Biochemist: The target is a phosphopantetheine-binding protein from Streptomycetaceae: MSPGSTTSQKDTTEVAHQVRAAWAAALEHDDFGNEDDFFDVGGHSLLVARIMAQLGTAVGRRLPLRLFFDHPTVDGLARAIGAPGATADAPQTRENAR

The starting design is an 87-residue minibinder: LSRRERREIRRIAREVIRAARREYPGLDEEDFVELVADEFARRVHRRFGIDLRRLKDAARRVLREYYDEGNEERFVRALVDAADAVA

The predicted pose of the binder on its target:
């Protein structure tokens, strides 16, 4: 059984659907738009870990929580998750370390 | 901050740290720091009006500083002091 789509590069709509489903499950409602900030529609940060674990399982890789906090909208997060070649917690030097 | 406000902020800090550890015991340092700093800062901001971004940045810094000690009471004290300094 293979995924219906072959690539995540073009699948931001499919990832956005998965993100939206994870938000709805965590918030226990779906009264939000894809550009709404999670924390403005009843979200709180402890739900973020649950959402990212669920999405990590769905997309087949670990998703660091910082990815959510940097992209706290459905569309923003979906785009960030769908970015090609992203090793999301790769050793990225912090700017202030230099 | 008043003695009462510091007591409530201490309770918030303890609740957030305990919830993060209970619900997500496998978080690495970066994820733990990000989760706890964000939740703590948002709760304190909503309750007392302390600047969200400044408090999150301060909380992130002190949580990283004390992470290797792993002591809940050190985290709680440092978070309360961070809130007091930002207020």
């Amino acid at each position: 059984m293979s995924p219906g789509s072959t690539t995540s590069q073009k699948d931001t709509t499919e990832v956005a659907h998965q993100v939206r489903a994870a938000w709805a499950a965590a918030l226990e409602h779906d009264d939000f738009g894809n550009e709404d900030d999670f924390f403005d529609v009843g979200g709180h940060s402890l739900l973020v870990a649950r959402i990212m674990a669920q999405l990590g399982t769905a997309v087949g890789r670990r998703l660091p929580l910082r990815l959510f906090f940097d992209h706290p909208t459905v569309d923003g997060l979906a785009r960030a998750i769908g970015a090609p070649g992203a090793t999301a917690d790769a050793p990225q030097t912090r700017e202030n370390a230099r | 901050l008043s003695r009462r406000e510091r007591r409530e902020i201490r309770r918030i800090a303890r609740e957030v740290i305990r919830a993060a550890r209970r619900e997500y015991p496998g978080l690495d340092e970066e994820d733990f720091v990000e989760l706890v700093a964000d939740e703590f800062a948002r709760r304190v901001h909503r309750r007392f009006g302390i600047d969200l971004r400044r408090l999150k940045d301060a909380a992130r810094r002190v949580l990283r500083e004390y992470y290797d000690e792993g002591n809940e009471e050190r985290f709680v004290r440092a978070l309360v002091d961070a809130a007091d300094a930002v207020a």

Where do they meet?

Structural biologist: All structures and binding effects here are computed predictions, with no experimental measurements behind them. The target's site is mostly helical, with hydrophobic Phe39, Leu46, Ala49, Leu65 and Phe69 among polar Ser45 and charged Arg50, Arg62, Arg66 and Asp70. The binder meets it with its second helix and the preceding loop.

Biochemist: What happens with histidine in place of the binder's Glu39, glutamate in place of Asp57 and tyrosine in place of Arg64?

Structural biologist: Computed binding goes up, making this the running best. On helix 2, Glu39 hydrogen-bonds to the side chain and backbone of target Ser45. Histidine gives up those bonds but keeps one from its own backbone, and still rests against target Ser45 and Leu46. The other replacements, on helix 3, make no lasting target contact. Removing a charge beside a hydrophobic patch may help, but no replacement is tested alone.

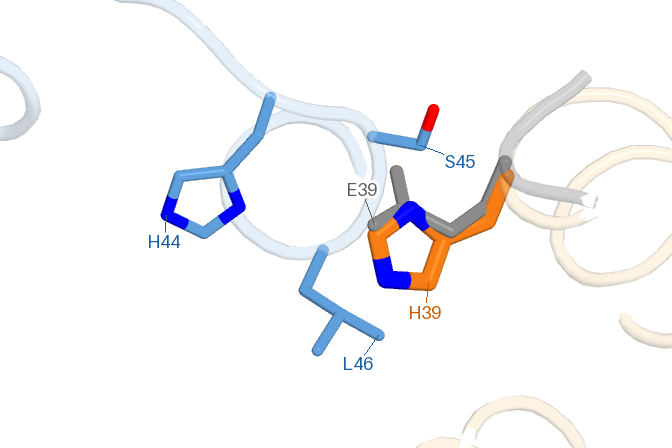
Histidine (orange) in place of Glu39 (gray), with target His44, Ser45 and Leu46 (blue). Here and below, any dashes link polar atoms that lie close in one sampled model; only those that persist from model to model count as bonds in the text.

Biochemist: Building on that, what about tyrosine in place of Asp28 and leucine in place of His39?

Structural biologist: It is a much poorer predicted binder. In the loop, Asp28 forms a salt bridge with target Arg62, whereas tyrosine only leans against it. Leu39 still touches target Ser45 and Leu46, but the backbone hydrogen bond disappears. Either polar loss could matter.

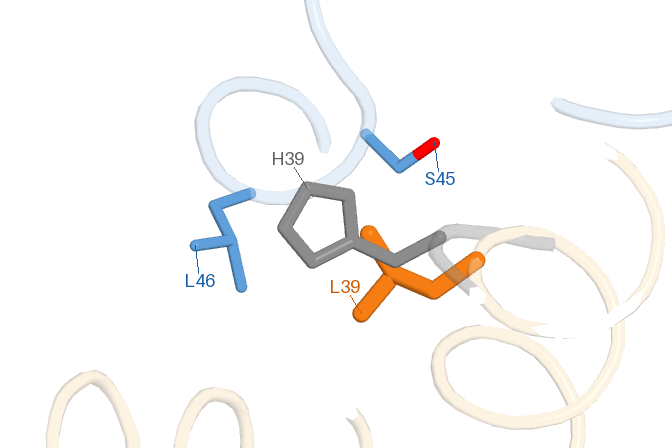
Leucine in place of His39, with target Ser45 and Leu46.

Biochemist: And alanine in place of Val16, tryptophan in place of Glu34 and leucine in place of Arg60?

Structural biologist: Computed binding drops sharply. On helix 2, Trp34 lies against target Arg66 and Phe69, as glutamate does. Binder Asp38 gains contact with target Ser45, while binder Tyr24 loses its packing against target Leu46. Positions 16 and 60, on helices 1 and 3, have no steady target partner before or after, so the contacts hardly explain such a fall.

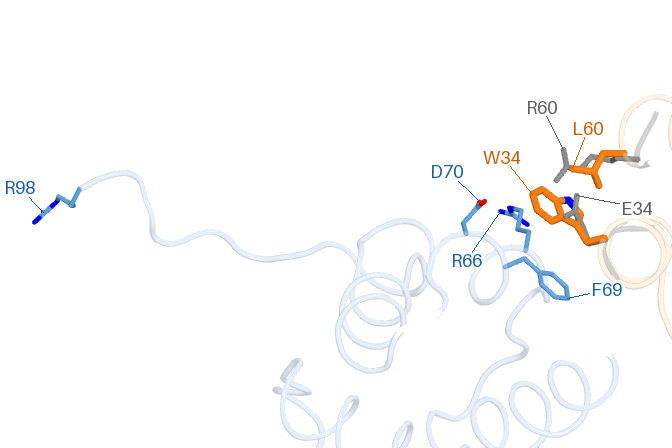
Tryptophan in place of Glu34 and leucine in place of Arg60, with target Arg66, Phe69, Asp70 and Arg98.

Biochemist: How about leucine in place of Asp31, arginine in place of Glu34 and aspartate in place of Arg53?

Structural biologist: That is expected to reduce affinity greatly, and the binder cannot be placed reliably, so its new contacts are unknown. Asp31, on helix 2, hydrogen-bonds to the backbone of target Leu65, which a leucine side chain cannot do. Arg34 would also bring positive charge near target Arg66. Arg53, on helix 3, has no steady contact to lose.

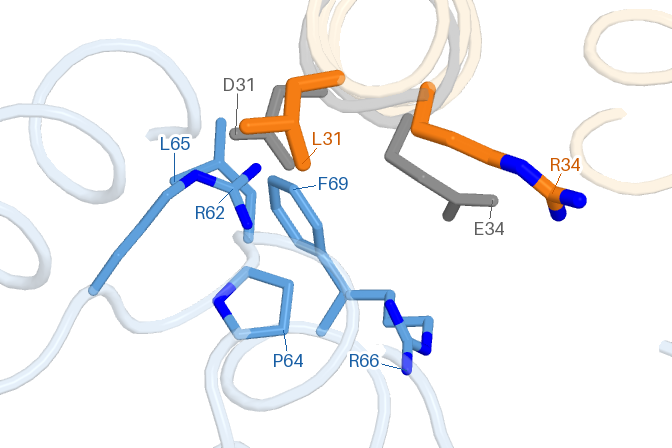
Leucine in place of Asp31 and arginine in place of Glu34, overlaid on the earlier pose, with target Arg62, Leu65, Arg66 and Phe69.

Biochemist: What about arginine in place of Glu34 with lysine in place of Arg60?

Structural biologist: This design is far inferior by the score, and its pose is uncertain. The replacement at 60 is conservative, so suspicion falls on Arg34, which may repel target Arg66.

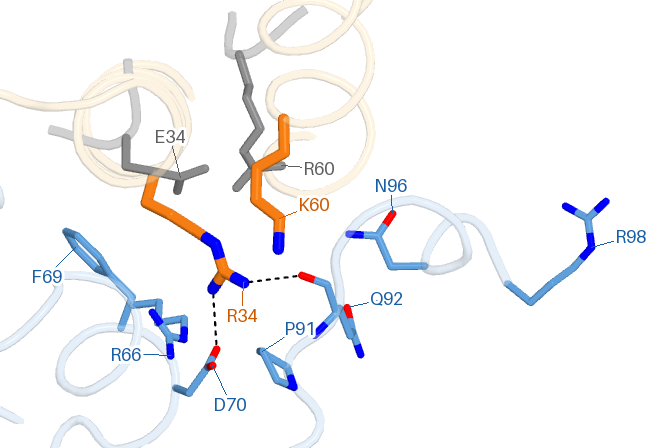
Arginine in place of Glu34 and lysine in place of Arg60, with target residues including Arg66, Phe69 and Asp70.

Biochemist: And tryptophan in place of His39 with phenylalanine in place of Arg42?

Structural biologist: Computed binding falls a long way, with no dependable arrangement of the complex. In the running best, His39 fits against target Ser45 and Leu46, and Arg42, a helical turn along, against target Phe39. Tryptophan may be too bulky, though the phenylalanine could also be responsible.

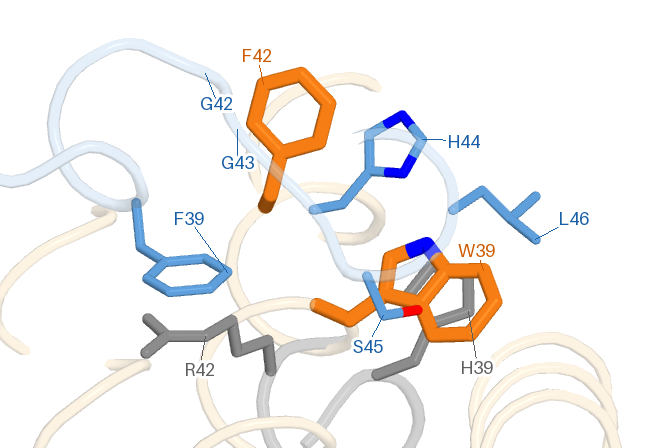
Tryptophan in place of His39 and phenylalanine in place of Arg42, with target residues including Phe39, Ser45 and Leu46.

Biochemist: What comes of serine in place of Leu35 and threonine in place of Arg42?

Structural biologist: A far poorer predicted binder, whose position on the target is unclear. Leu35, on helix 2, covers target Ser45 and Leu46. Small, polar serine probably sacrifices that packing, and threonine may not reach target Phe39.

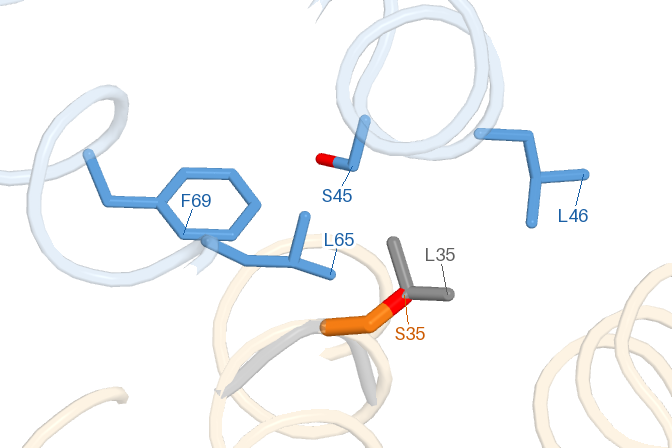
Serine in place of Leu35, overlaid on the earlier pose, with target Ser45, Leu46, Leu65 and Phe69.

Biochemist: What about leucine in place of Glu23 and tryptophan in place of Glu34?

Structural biologist: The pair is expected to enhance affinity, and both join the running best. On helix 1, Glu23 only grazes target Leu46, whereas leucine settles against it, a natural hydrophobic match, although binder Tyr24 loses its packing there. Trp34 keeps target Arg66 and Phe69 as partners and extends to Asp70. Its broad ring suits arginine and aromatic neighbours, but it also appears in a much poorer design, so the accompanying replacements evidently matter.

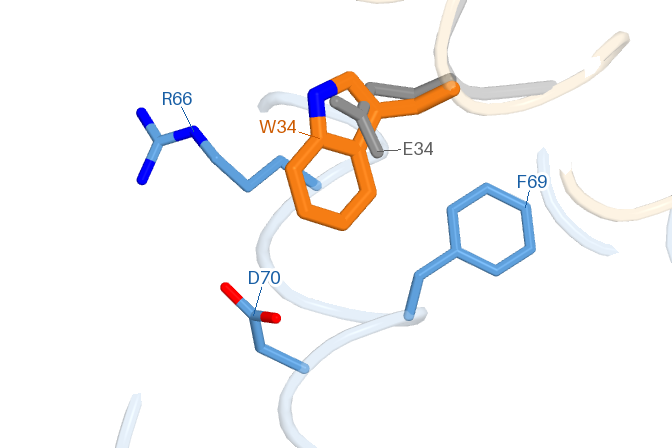
Tryptophan in place of Glu34, with target Arg66, Phe69 and Asp70.

Biochemist: From there, arginine in place of Lys56 and alanine in place of Asp68?

Structural biologist: Computed binding goes down. Both sit on helix 3, without persistent target contacts in either form, so the interface offers no explanation.

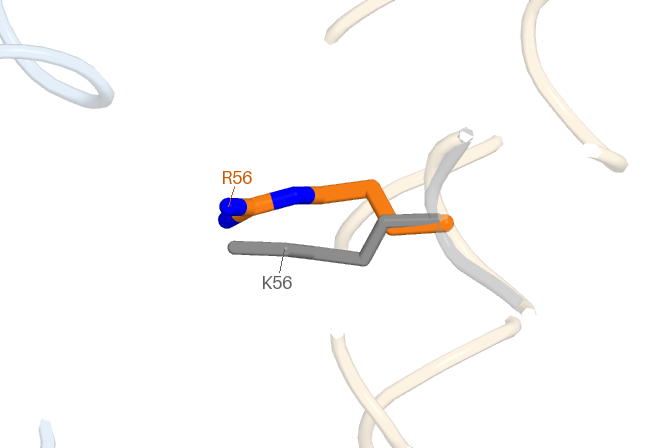
Arginine in place of Lys56, with the earlier binder overlaid on the new pose and no target residue near enough to draw.

Biochemist: And valine in place of Ile50 with arginine in place of Glu65?

Structural biologist: Predicted binding is essentially unchanged, and the running best stands. Neither position 50, in a loop, nor 65, on helix 3, engages the target. Binder Tyr24 regains packing against target Leu46, without evident benefit.

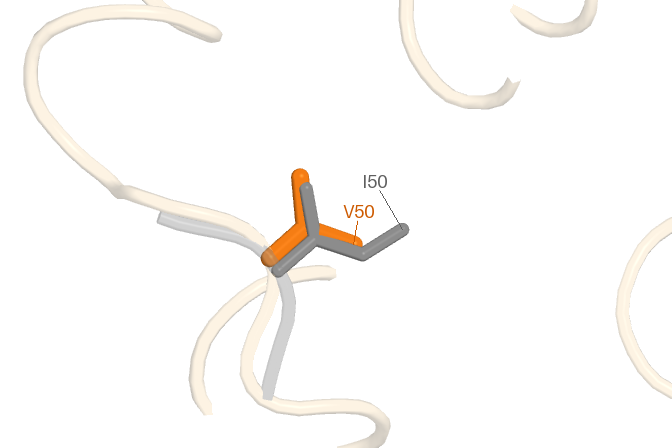
Valine in place of Ile50, with no target residue near enough to draw.

Biochemist: How about valine in place of Ile9 and glutamate in place of His39?

Structural biologist: That is inferior by the score. Glutamate keeps the packing and restores hydrogen bonds to target Ser45, and binder Leu35 gains contact with target Leu65. Those bonds may not repay the cost of stripping water from a charge. Alternatively, Val9, which like isoleucine stays off the target, could loosen helix 1's packing within the binder.

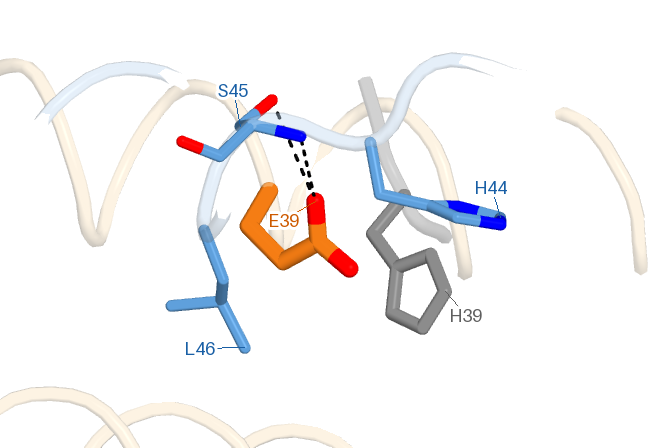
Glutamate in place of His39, with target His44, Ser45 and Leu46.

Biochemist: What of valine in place of Leu23, lysine in place of Tyr24 and arginine in place of His39?

Structural biologist: They are expected to reduce affinity severely, and no trustworthy pose emerges. All three original residues engage target Leu46, with Tyr24 hydrogen-bonding to its backbone and touching target Ala49. A shorter side chain and two positive charges plausibly suit that hydrophobic patch badly.

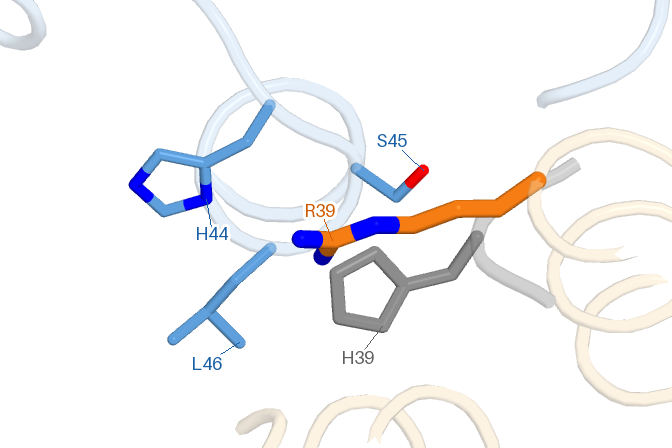
Arginine in place of His39, with target His44, Ser45 and Leu46.

Biochemist: And lysine in place of Glu30, alanine in place of Asp31 and asparagine in place of Asp38?

Structural biologist: Computed binding plunges, leaving the new contacts undetermined. Helix 2 loses three acids: Glu30 forms a salt bridge with target Arg66, Asp31 hydrogen-bonds to the backbone of target Leu65, and Asp38 to target Ser45. A more positive face probably matches this arginine-rich site poorly.

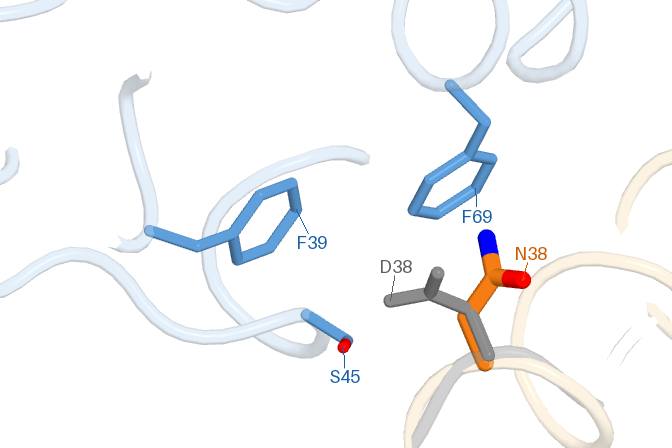
Asparagine in place of Asp38, overlaid on the earlier pose, with target Phe39, Ser45 and Phe69.

Biochemist: What about leucine in place of Tyr24, tyrosine in place of Glu30 and glutamate in place of Asp31?

Structural biologist: The design is much inferior by the score, with no reliable docking. Leucine lacks Tyr24's hydrogen-bonding hydroxyl, and tyrosine cannot form a salt bridge with target Arg66. Glu31 keeps the charge but may be too long for the bond to target Leu65. Their effects cannot be separated.

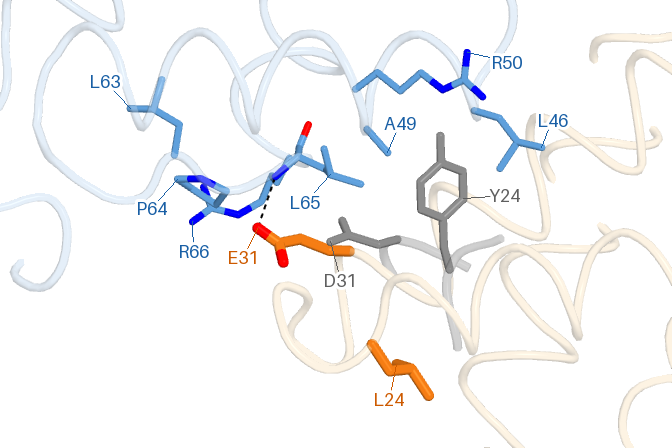
Glutamate in place of Asp31 and leucine in place of Tyr24, with target residues including Leu46, Ala49 and Leu65.

Biochemist: And glutamate in place of His39 with phenylalanine in place of Leu52?

Structural biologist: It is a far poorer predicted binder, and the pose shifts. Glu39 hydrogen-bonds to target Ser45 but loses histidine's contact with target Leu46. Position 52, on helix 3, stays off the target, though a larger ring there might disturb the binder's fold.

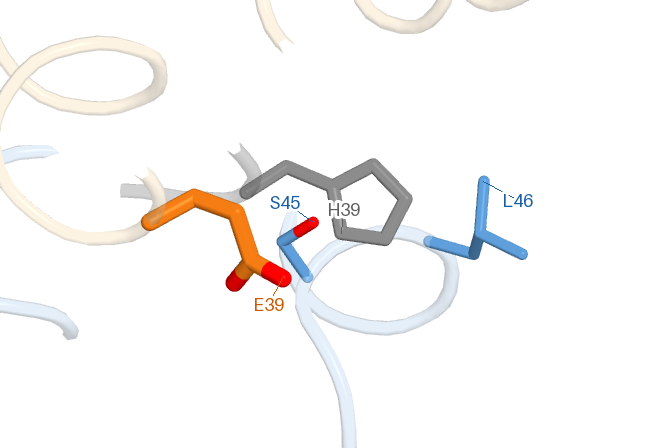
Glutamate in place of His39, with target Ser45 and Leu46.

Biochemist: How about valine in place of Leu35 and isoleucine in place of Asp38?

Structural biologist: Computed binding goes down steeply, and the placement is doubtful. Valine has less reach toward target Leu46, and isoleucine cannot reproduce Asp38's hydrogen bond to target Ser45. Both branch near the backbone, which may also weaken helix 2.

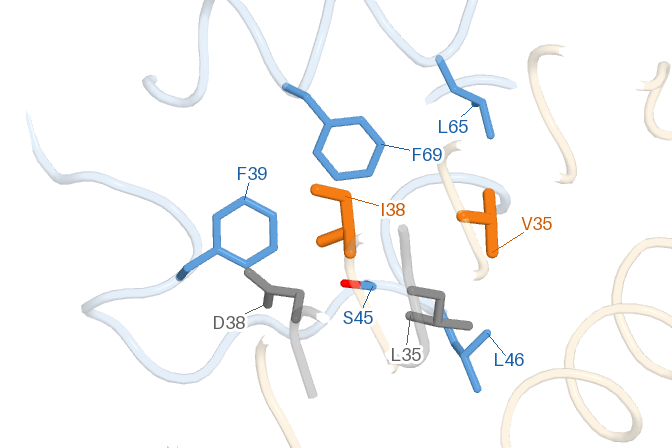
Valine in place of Leu35 and isoleucine in place of Asp38, overlaid on the earlier pose, with target residues including Ser45, Leu46 and Phe69.

Biochemist: Which design is best overall?

Structural biologist: The one carrying Leu23, Trp34, His39, Glu57 and Tyr64, a far better predicted binder than the start, with a confidently modelled interface: LSRRERREIRRIAREVIRAARRLYPGLDEEDFVWLVADHFARRVHRRFGIDLRRLKEAARRVLYEYYDEGNEERFVRALVDAADAVA

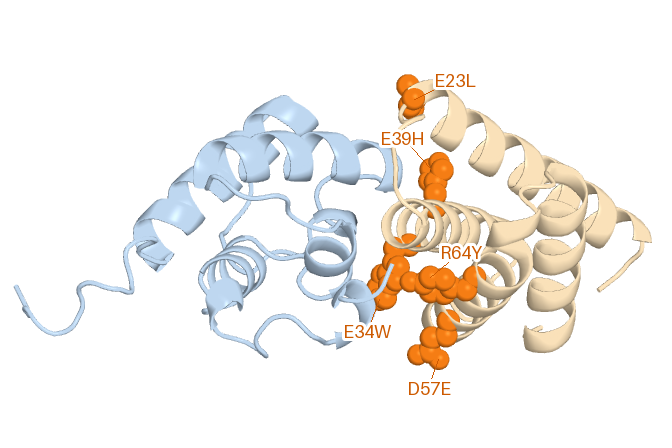
The final complex, with the target pale blue, the binder pale orange and side chains that differ from the start as orange spheres.

Biochemist: So what does this target want from a binder?

Structural biologist: The predictions favor leucines at binder positions 23 and 35 and histidine at 39 around target Leu46, a broad aromatic at 34 over target Arg66 and Phe69, and a long arginine at 42 against target Phe39. They also favor keeping the binder's polar anchors: Tyr24 and Asp31 for the backbones of target Leu46 and Leu65, Glu30 for target Arg66, and Asp38 for target Ser45.

They disfavor arginine at 34, shorter side chains at 35, large or charged ones at 39, and loss of the acids facing the site. Because the replacements come in groups, each preference is an inference, and even positions away from the interface cannot be assumed free to change.